# Exploring a nanobody interface on a Paenibacillus BMC protein

The target is a BMC domain-containing protein from Paenibacillus, or possibly one domain of it.

Target sequence: MNRALATVKVRGLADVIRVFDLIVKNTYVELVKVLHETMGGSLVIIFRGSLGQVREAEALVMEMCILRNIDYELNVIPNFDFDIVALDNKGIEMN

Starting nanobody: QVQLVETGGGLVQAGGSLRLSCAASGSTFSINNMGWFRQAPGKEREFVATIKWDSGPAYYADSVKGRFTISRDNGKNMVYLQMHSLKPEDTAIYYCAASRGWTSPRPETYDYWGQGTQVTVSS

Computed backbone of the complex, before any changes:
Amino acid sequence: MNRALATVKVRGLADVIRVFDLIVKNTYVELVKVLHETMGGSLVIIFRGSLGQVREAEALVMEMCILRNIDYELNVIPNFDFDIVALDNKGIEMN
Amino acid sequence: QVQLVETGGGLVQAGGSLRLSCAASGSTFSINNMGWFRQAPGKEREFVATIKWDSGPAYYADSVKGRFTISRDNGKNMVYLQMHSLKPEDTAIYYCAASRGWTSPRPETYDYWGQGTQVTVSS
């Protein structure tokens, strides 16, 4: 079941591109959206999948970011209700 | 506020083992990551290991990978550093740290720090 949702907040455009590329090439999660956070210039990558797929992506992001000295903040919602949530500009689009 | 208290340091011979403990108290619900740093005399504070508080993924500095294990017990608000195959180069003050937001090997991103516990590894 692809009910898990995760967000990864990263400072700076170059670093968000590195994290995005890592996720796309190395995991089976579905990329939902990339958003600008209003303050501070951080960018947020939103992805979804099964809980196992999301946890695998979380571990790879941690490994790469720490190795490359990239600050990041990652949060997981294990059982997100995609069926009743409509977000027009907040970063989650229902497929 | 979060308070962190380290225990378990001491003197051990090379090749030996130690287990460090870090007890967290206060507003611990806000912790995102916990980690261990160390500082040898005359050197900068060095990243050792970190663990994601809620989910458990861990990352280690290359110098300790395979020898050290970070673990957590959220029911007791405890983080541990199990150290094996200790070398004289591991001699340092070991600090427990916690972050409410960012995950990073850089010490300046950690919001809370313990007082440190001395680990001395003799040849």

The site combines a helical face, running from Arg55 to Ile66, with the loop and strand from Asn69 to Val76 and a neighboring stretch around Lys9. Both chains are numbered sequentially, without an antibody numbering scheme.

All structures and binding outcomes here were computational estimates, and none was measured. Each variant was made from, and compared with, the best design so far, called the template.

## S104D

Binder Ser104, in CDR3, hydrogen-bonded to target Asp71. Changing it to aspartate was predicted to weaken binding, and the variant could not be placed reliably on the target. A negative charge facing Asp71 was probably repelled.

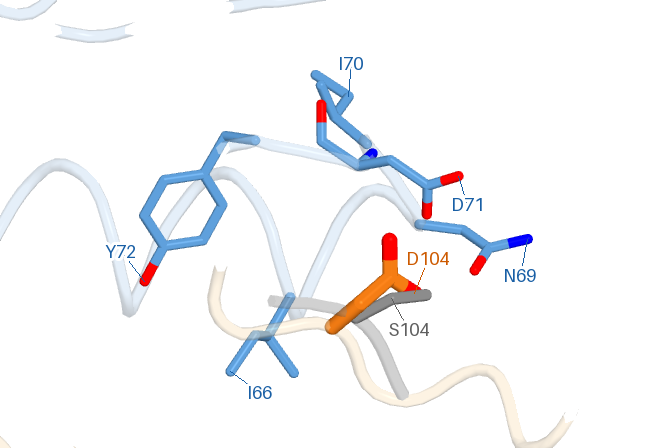
S104D laid onto the template's pose near target Asn69, Asp71 and Tyr72, with the old side chain gray, the new one orange and target residues blue. Each close-up shows one of several predicted models, with close polar atoms joined by dashes; the text follows the consensus of the predictions, so the two can differ.

## P57L

In CDR2, binder Pro57 rested against target Glu58 and Met62. Leucine was computed to be favorable, and this variant became the template. Leu57 kept those contacts and reached Ala59, so the longer nonpolar side chain may have covered the helix better. Binder Lys52 also met Met62, and binder Asn32 gained a hydrogen bond to target Asn75.

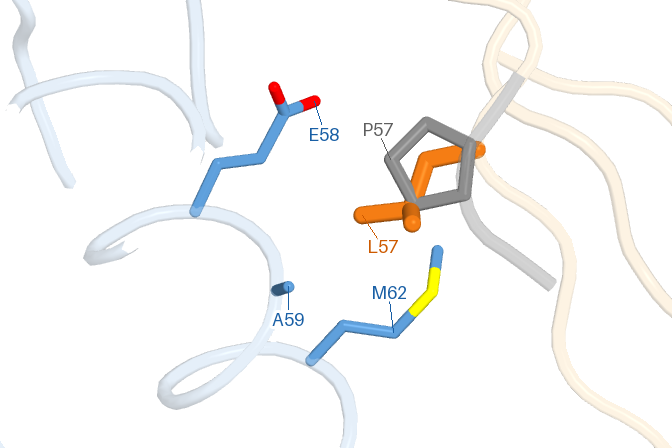
P57L beside target Glu58, Ala59 and Met62.

## R106H

Binder Arg106 formed a salt bridge with target Asp71. Histidine brought a large predicted loss, leaving no dependable binding mode. Shorter and mostly uncharged, it probably could not replace that ion pair.

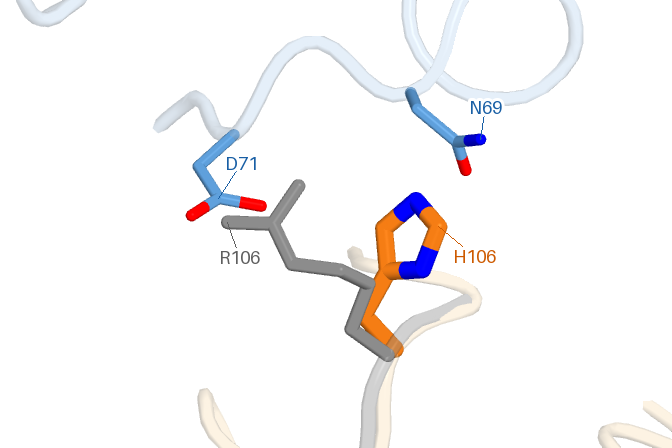
R106H laid onto the template's pose near target Asn69 and Asp71.

## G101S

Binder Gly101, in CDR3, only grazed target Tyr72 and Glu73. With serine, predicted binding was essentially unchanged, and the template stayed. Ser101 remained just as peripheral, apparently finding room but no partner. The bond from binder Asn32 to Asn75 disappeared without evident cost.

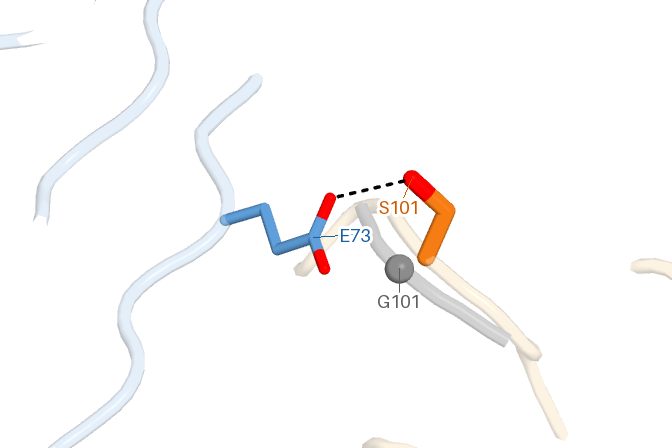
G101S near target Glu73.

## S104T

Binder Ser104, which lay against and hydrogen-bonded to target Asp71, was next changed to threonine. This was predicted to destabilize the complex greatly, and no convincing arrangement emerged. Threonine retains a hydroxyl, so its extra methyl group may have crowded the site or turned that hydroxyl away. Together with S104D, this suggested a close fit specific to serine.

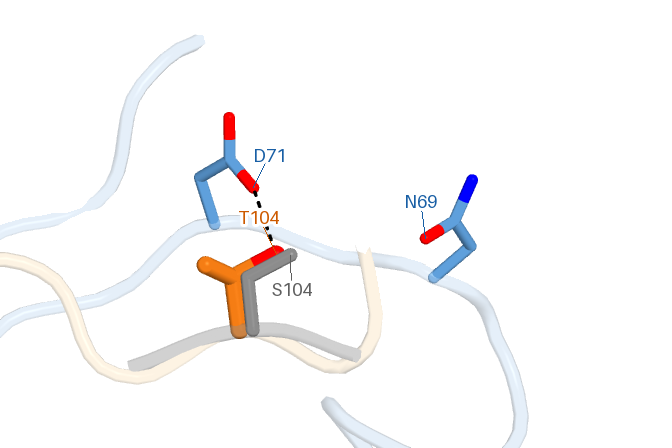
S104T near target Asn69 and Asp71.

## Y59S

Binder Tyr59, in CDR2, lay across target Met62, Glu63 and Ile66. Serine was predicted to strengthen binding and was carried forward. Ser59 still touched Met62 and Ile66 but left Glu63, while binder Phe47 in the framework gained contact with Ile66 and Asn32 lost its bond to Asn75. Removing the ring may have let the nanobody settle more comfortably against the helix.

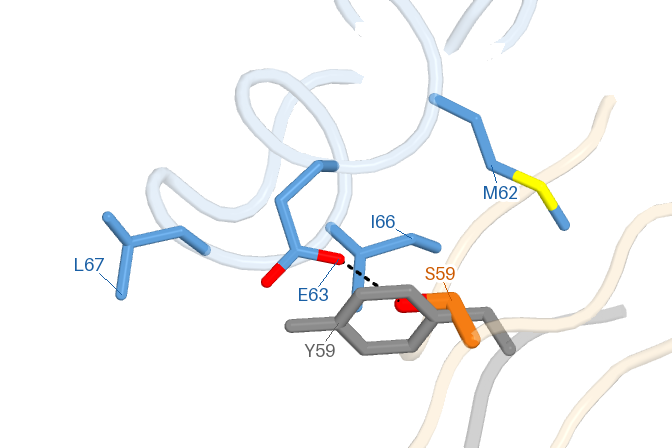
Y59S facing target Met62, Glu63, Ile66 and Leu67.

## A58L

Binder Ala58 made only glancing contact with target Met62. Leucine was computed to be unfavorable. It engaged Met62 no better, and binder Ser59 lost its contact with that residue, suggesting that the bulk disturbed its neighbor and offered nothing in return.

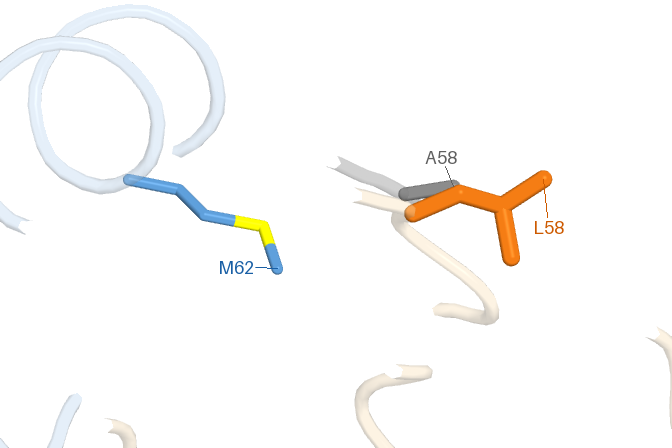
A58L near target Met62.

## S55L

Binder Ser55, in CDR2, hydrogen-bonded to target Glu58. The change to leucine was predicted to weaken binding sharply, and the variant had no well-defined placement. Leucine cannot donate a side-chain hydrogen bond, and it likely put a bulky nonpolar group against a charged patch.

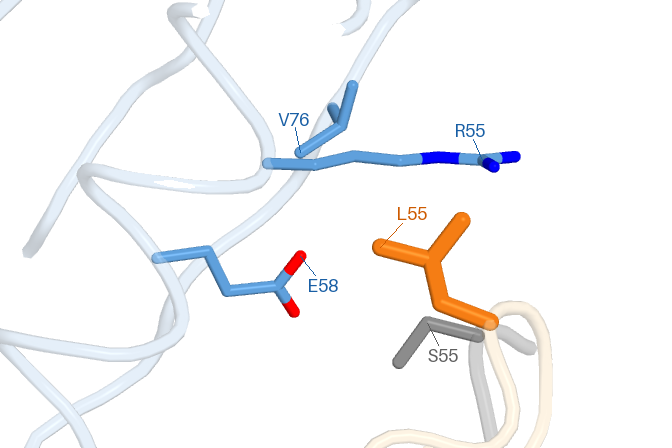
S55L near target Arg55, Glu58 and Val76.

## G101K

Binder Gly101, at the fringe of target Tyr72 and Glu73, was changed to lysine. The prediction showed neither a clear gain nor a clear loss, so glycine stayed. Lys101 and binder Trp102 both gained contact with Glu73, but the new positive charge also approached target Lys9. These effects may have canceled.

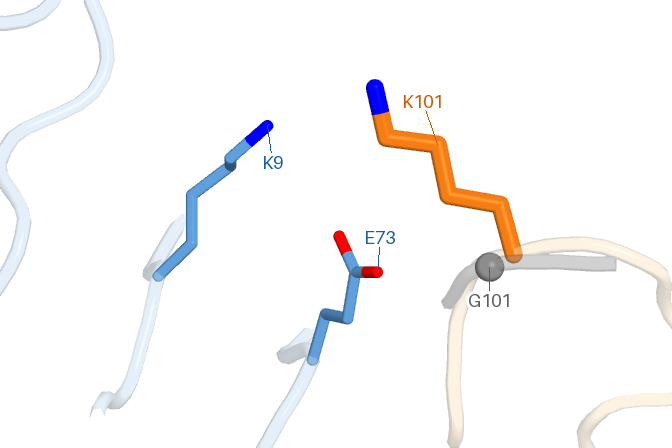
G101K with target Lys9 and Glu73.

## T50F

Binder Thr50, in CDR2, just brushed target Met62 and Ile66. Phenylalanine was predicted to destabilize the complex. Its ring packed against both residues, but binder Phe47 and Ser59 lost Ile66, and binder Pro105 lost target Asn69. The ring seemed to act as a wedge, gaining contact at its neighbors' expense.

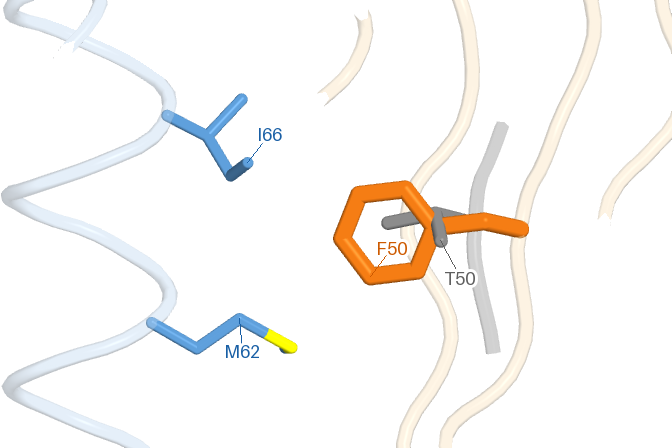
T50F facing target Met62 and Ile66.

## S59F

Binder Ser59 sat against target Met62 and Ile66. Putting phenylalanine there gave a predicted loss. Phe59 additionally reached Glu63 and Leu67, and binder Asn32 regained its bond to Asn75, so the contacts alone did not explain the result. Since both tyrosine and phenylalanine trailed serine, aromatic bulk was a more plausible liability than the tyrosine hydroxyl.

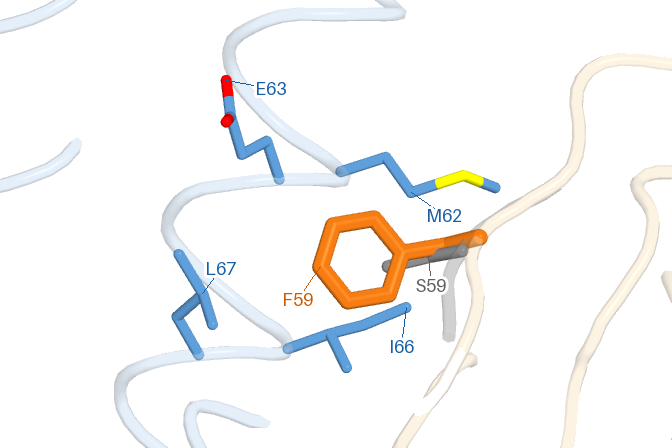
S59F facing target Met62, Glu63, Ile66 and Leu67.

## P105I

In CDR3, binder Pro105 contacted target Ile66 and Asn69. Isoleucine was predicted to stabilize the complex, and the variant became the template. Ile105 kept the same partners, though binder Arg106 lost contact with Asn69. Farther away, binder Asn32 hydrogen-bonded to target Asn75 and the Leu74 backbone, and binder Asp54 formed a salt bridge with target Arg55. Better nonpolar packing on Ile66, or release of proline's backbone constraint, may have reseated the nanobody.

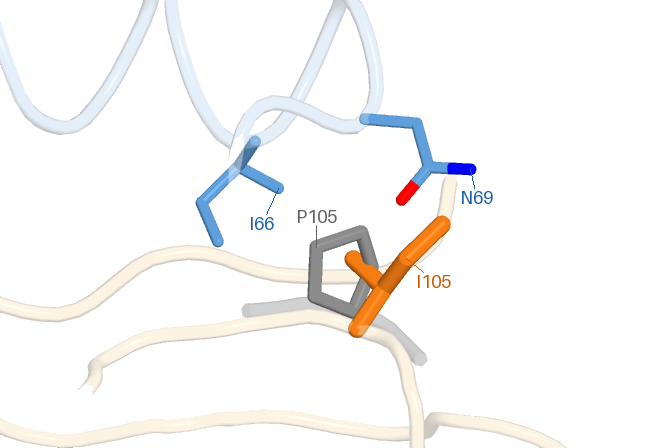
P105I beside target Ile66 and Asn69.

## S55P

Binder Ser55 now touched target Arg55 as well as hydrogen-bonding to Glu58. Proline was computed to be unfavorable. It packed against both residues but could not make the hydrogen bond, and binder Asn32 lost its bonds to Leu74 and Asn75. Binder Leu57 gained contact with Met62, and Asp54 no longer lay close to the like-charged Glu58, but evidently neither compensated. As with leucine, the missing hydroxyl was a likely cause.

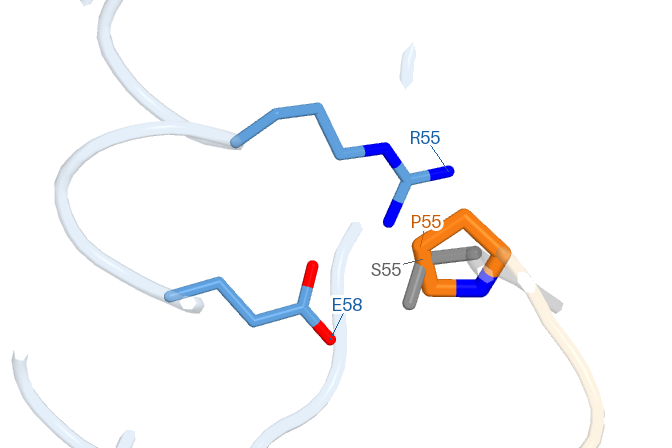
S55P beside target Arg55 and Glu58.

## T28I

Binder Thr28, in CDR1, had no persistent contact with the target. Isoleucine left predicted binding about where it was and was not retained. It made no lasting contact either, consistent with a position outside the interface.

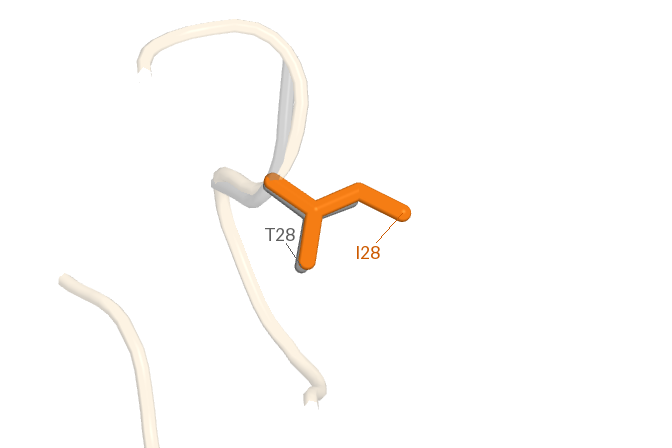
T28I, with no target residue close enough to be drawn.

## G101E

Binder Gly101, still only skimming target Tyr72 and Glu73, was changed to glutamate. The predicted loss was large. Glu101 formed a salt bridge with target Lys9 but lay near the like-charged Glu73. Binder Asn32 lost its hydrogen bonds and Asp54 its salt bridge, although Leu57 and Arg106 each added packing. Because serine and lysine had been tolerated in earlier templates, negative charge was a likelier problem than size.

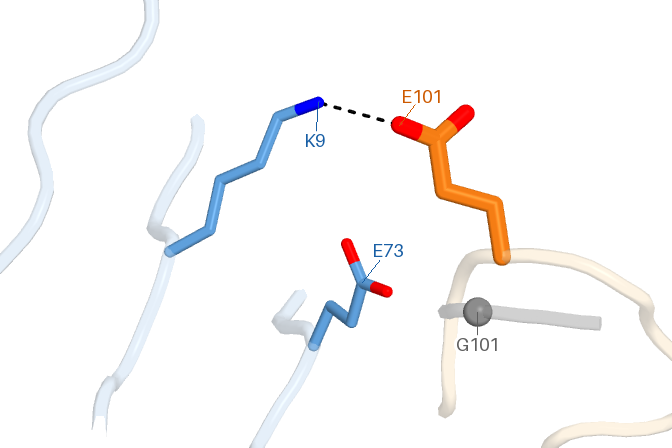
G101E with target Lys9 and Glu73.

## T103F

Binder Thr103, in CDR3, packed against target Tyr72, and their backbones were hydrogen-bonded. Phenylalanine was computed to be strongly unfavorable. Both interactions survived, and Phe103 and binder Leu57 gained contact with target Met62, but binder Asn32 lost its bonds to Leu74 and Asn75. The ring may have shifted the nanobody, though the contacts only partly accounted for so large an effect.

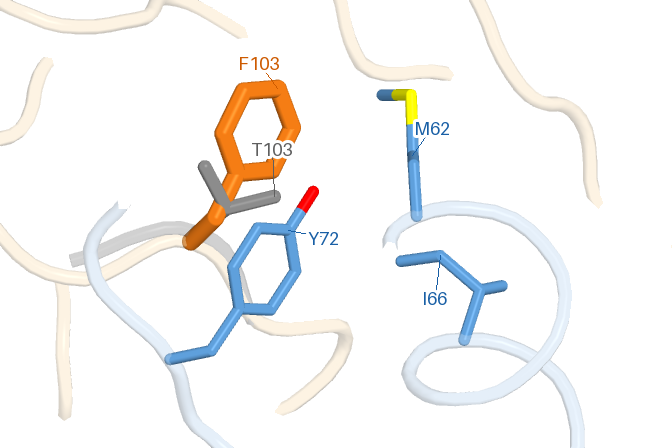
T103F among target Met62, Ile66 and Tyr72.

## N32T

Binder Asn32, in CDR1, hydrogen-bonded to target Asn75 and the Leu74 backbone. Threonine was predicted to weaken binding. Thr32 held no stable contact, and binder Ser55 lost its packing against target Arg55. The shorter side chain probably could not reach the strand as the amide had.

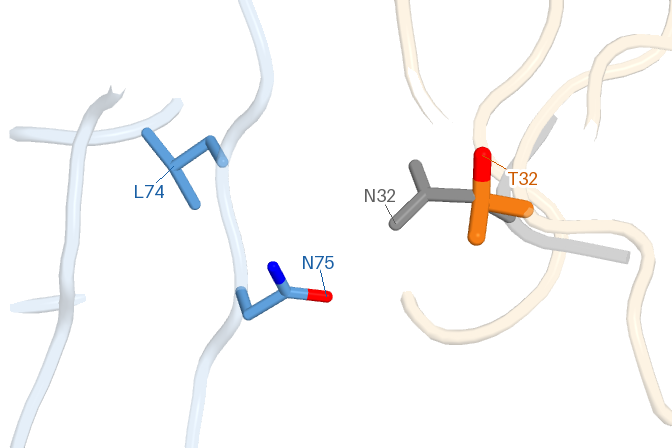
N32T near target Leu74 and Asn75.

## The resulting design

The best design carried P57L, Y59S and P105I. It was predicted to bind far better than the starting nanobody, with moderate confidence in the modelled interface.

Final sequence: QVQLVETGGGLVQAGGSLRLSCAASGSTFSINNMGWFRQAPGKEREFVATIKWDSGLASYADSVKGRFTISRDNGKNMVYLQMHSLKPEDTAIYYCAASRGWTSIRPETYDYWGQGTQVTVSS

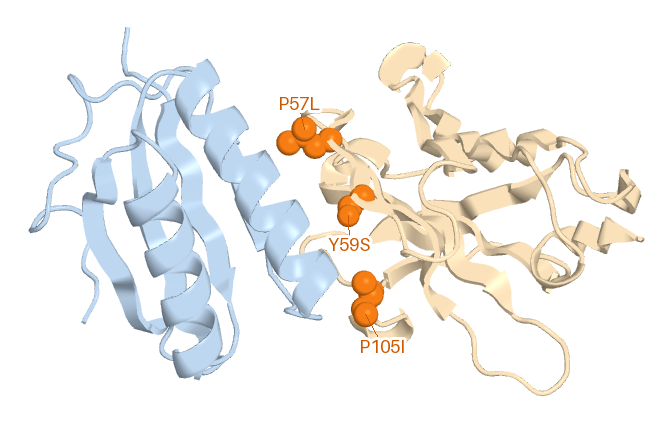
The final complex, with the target pale blue, the binder pale orange and side chains that differ from the start as orange spheres.

## What this target wants

The predictions favored precise polar partners for the target's acidic residues: binder Ser104 and Arg106 at Asp71, and Ser55 at Glu58. Along the target strand, they favored Asn32 reaching Leu74 and Asn75, and a compact Thr103 pairing its backbone with Tyr72. Binder Trp102 spread over target Lys9, Arg11 and Asp71 to Glu73, Lys52 engaged Glu58 and Leu74, Asp54 paired with Arg55, and Phe47 touched Ile66, but these binder positions were never varied.

Against the helix, the predictions favored aliphatic side chains at binder positions 57 and 105, with small residues at 50, 58 and 59. They argued against aromatic rings at 50, 59 and 103, acidic residues at 101 and 104, and even the modest step from serine to threonine at 104. Extra contacts were often outweighed when they came with crowding or nearby like charge.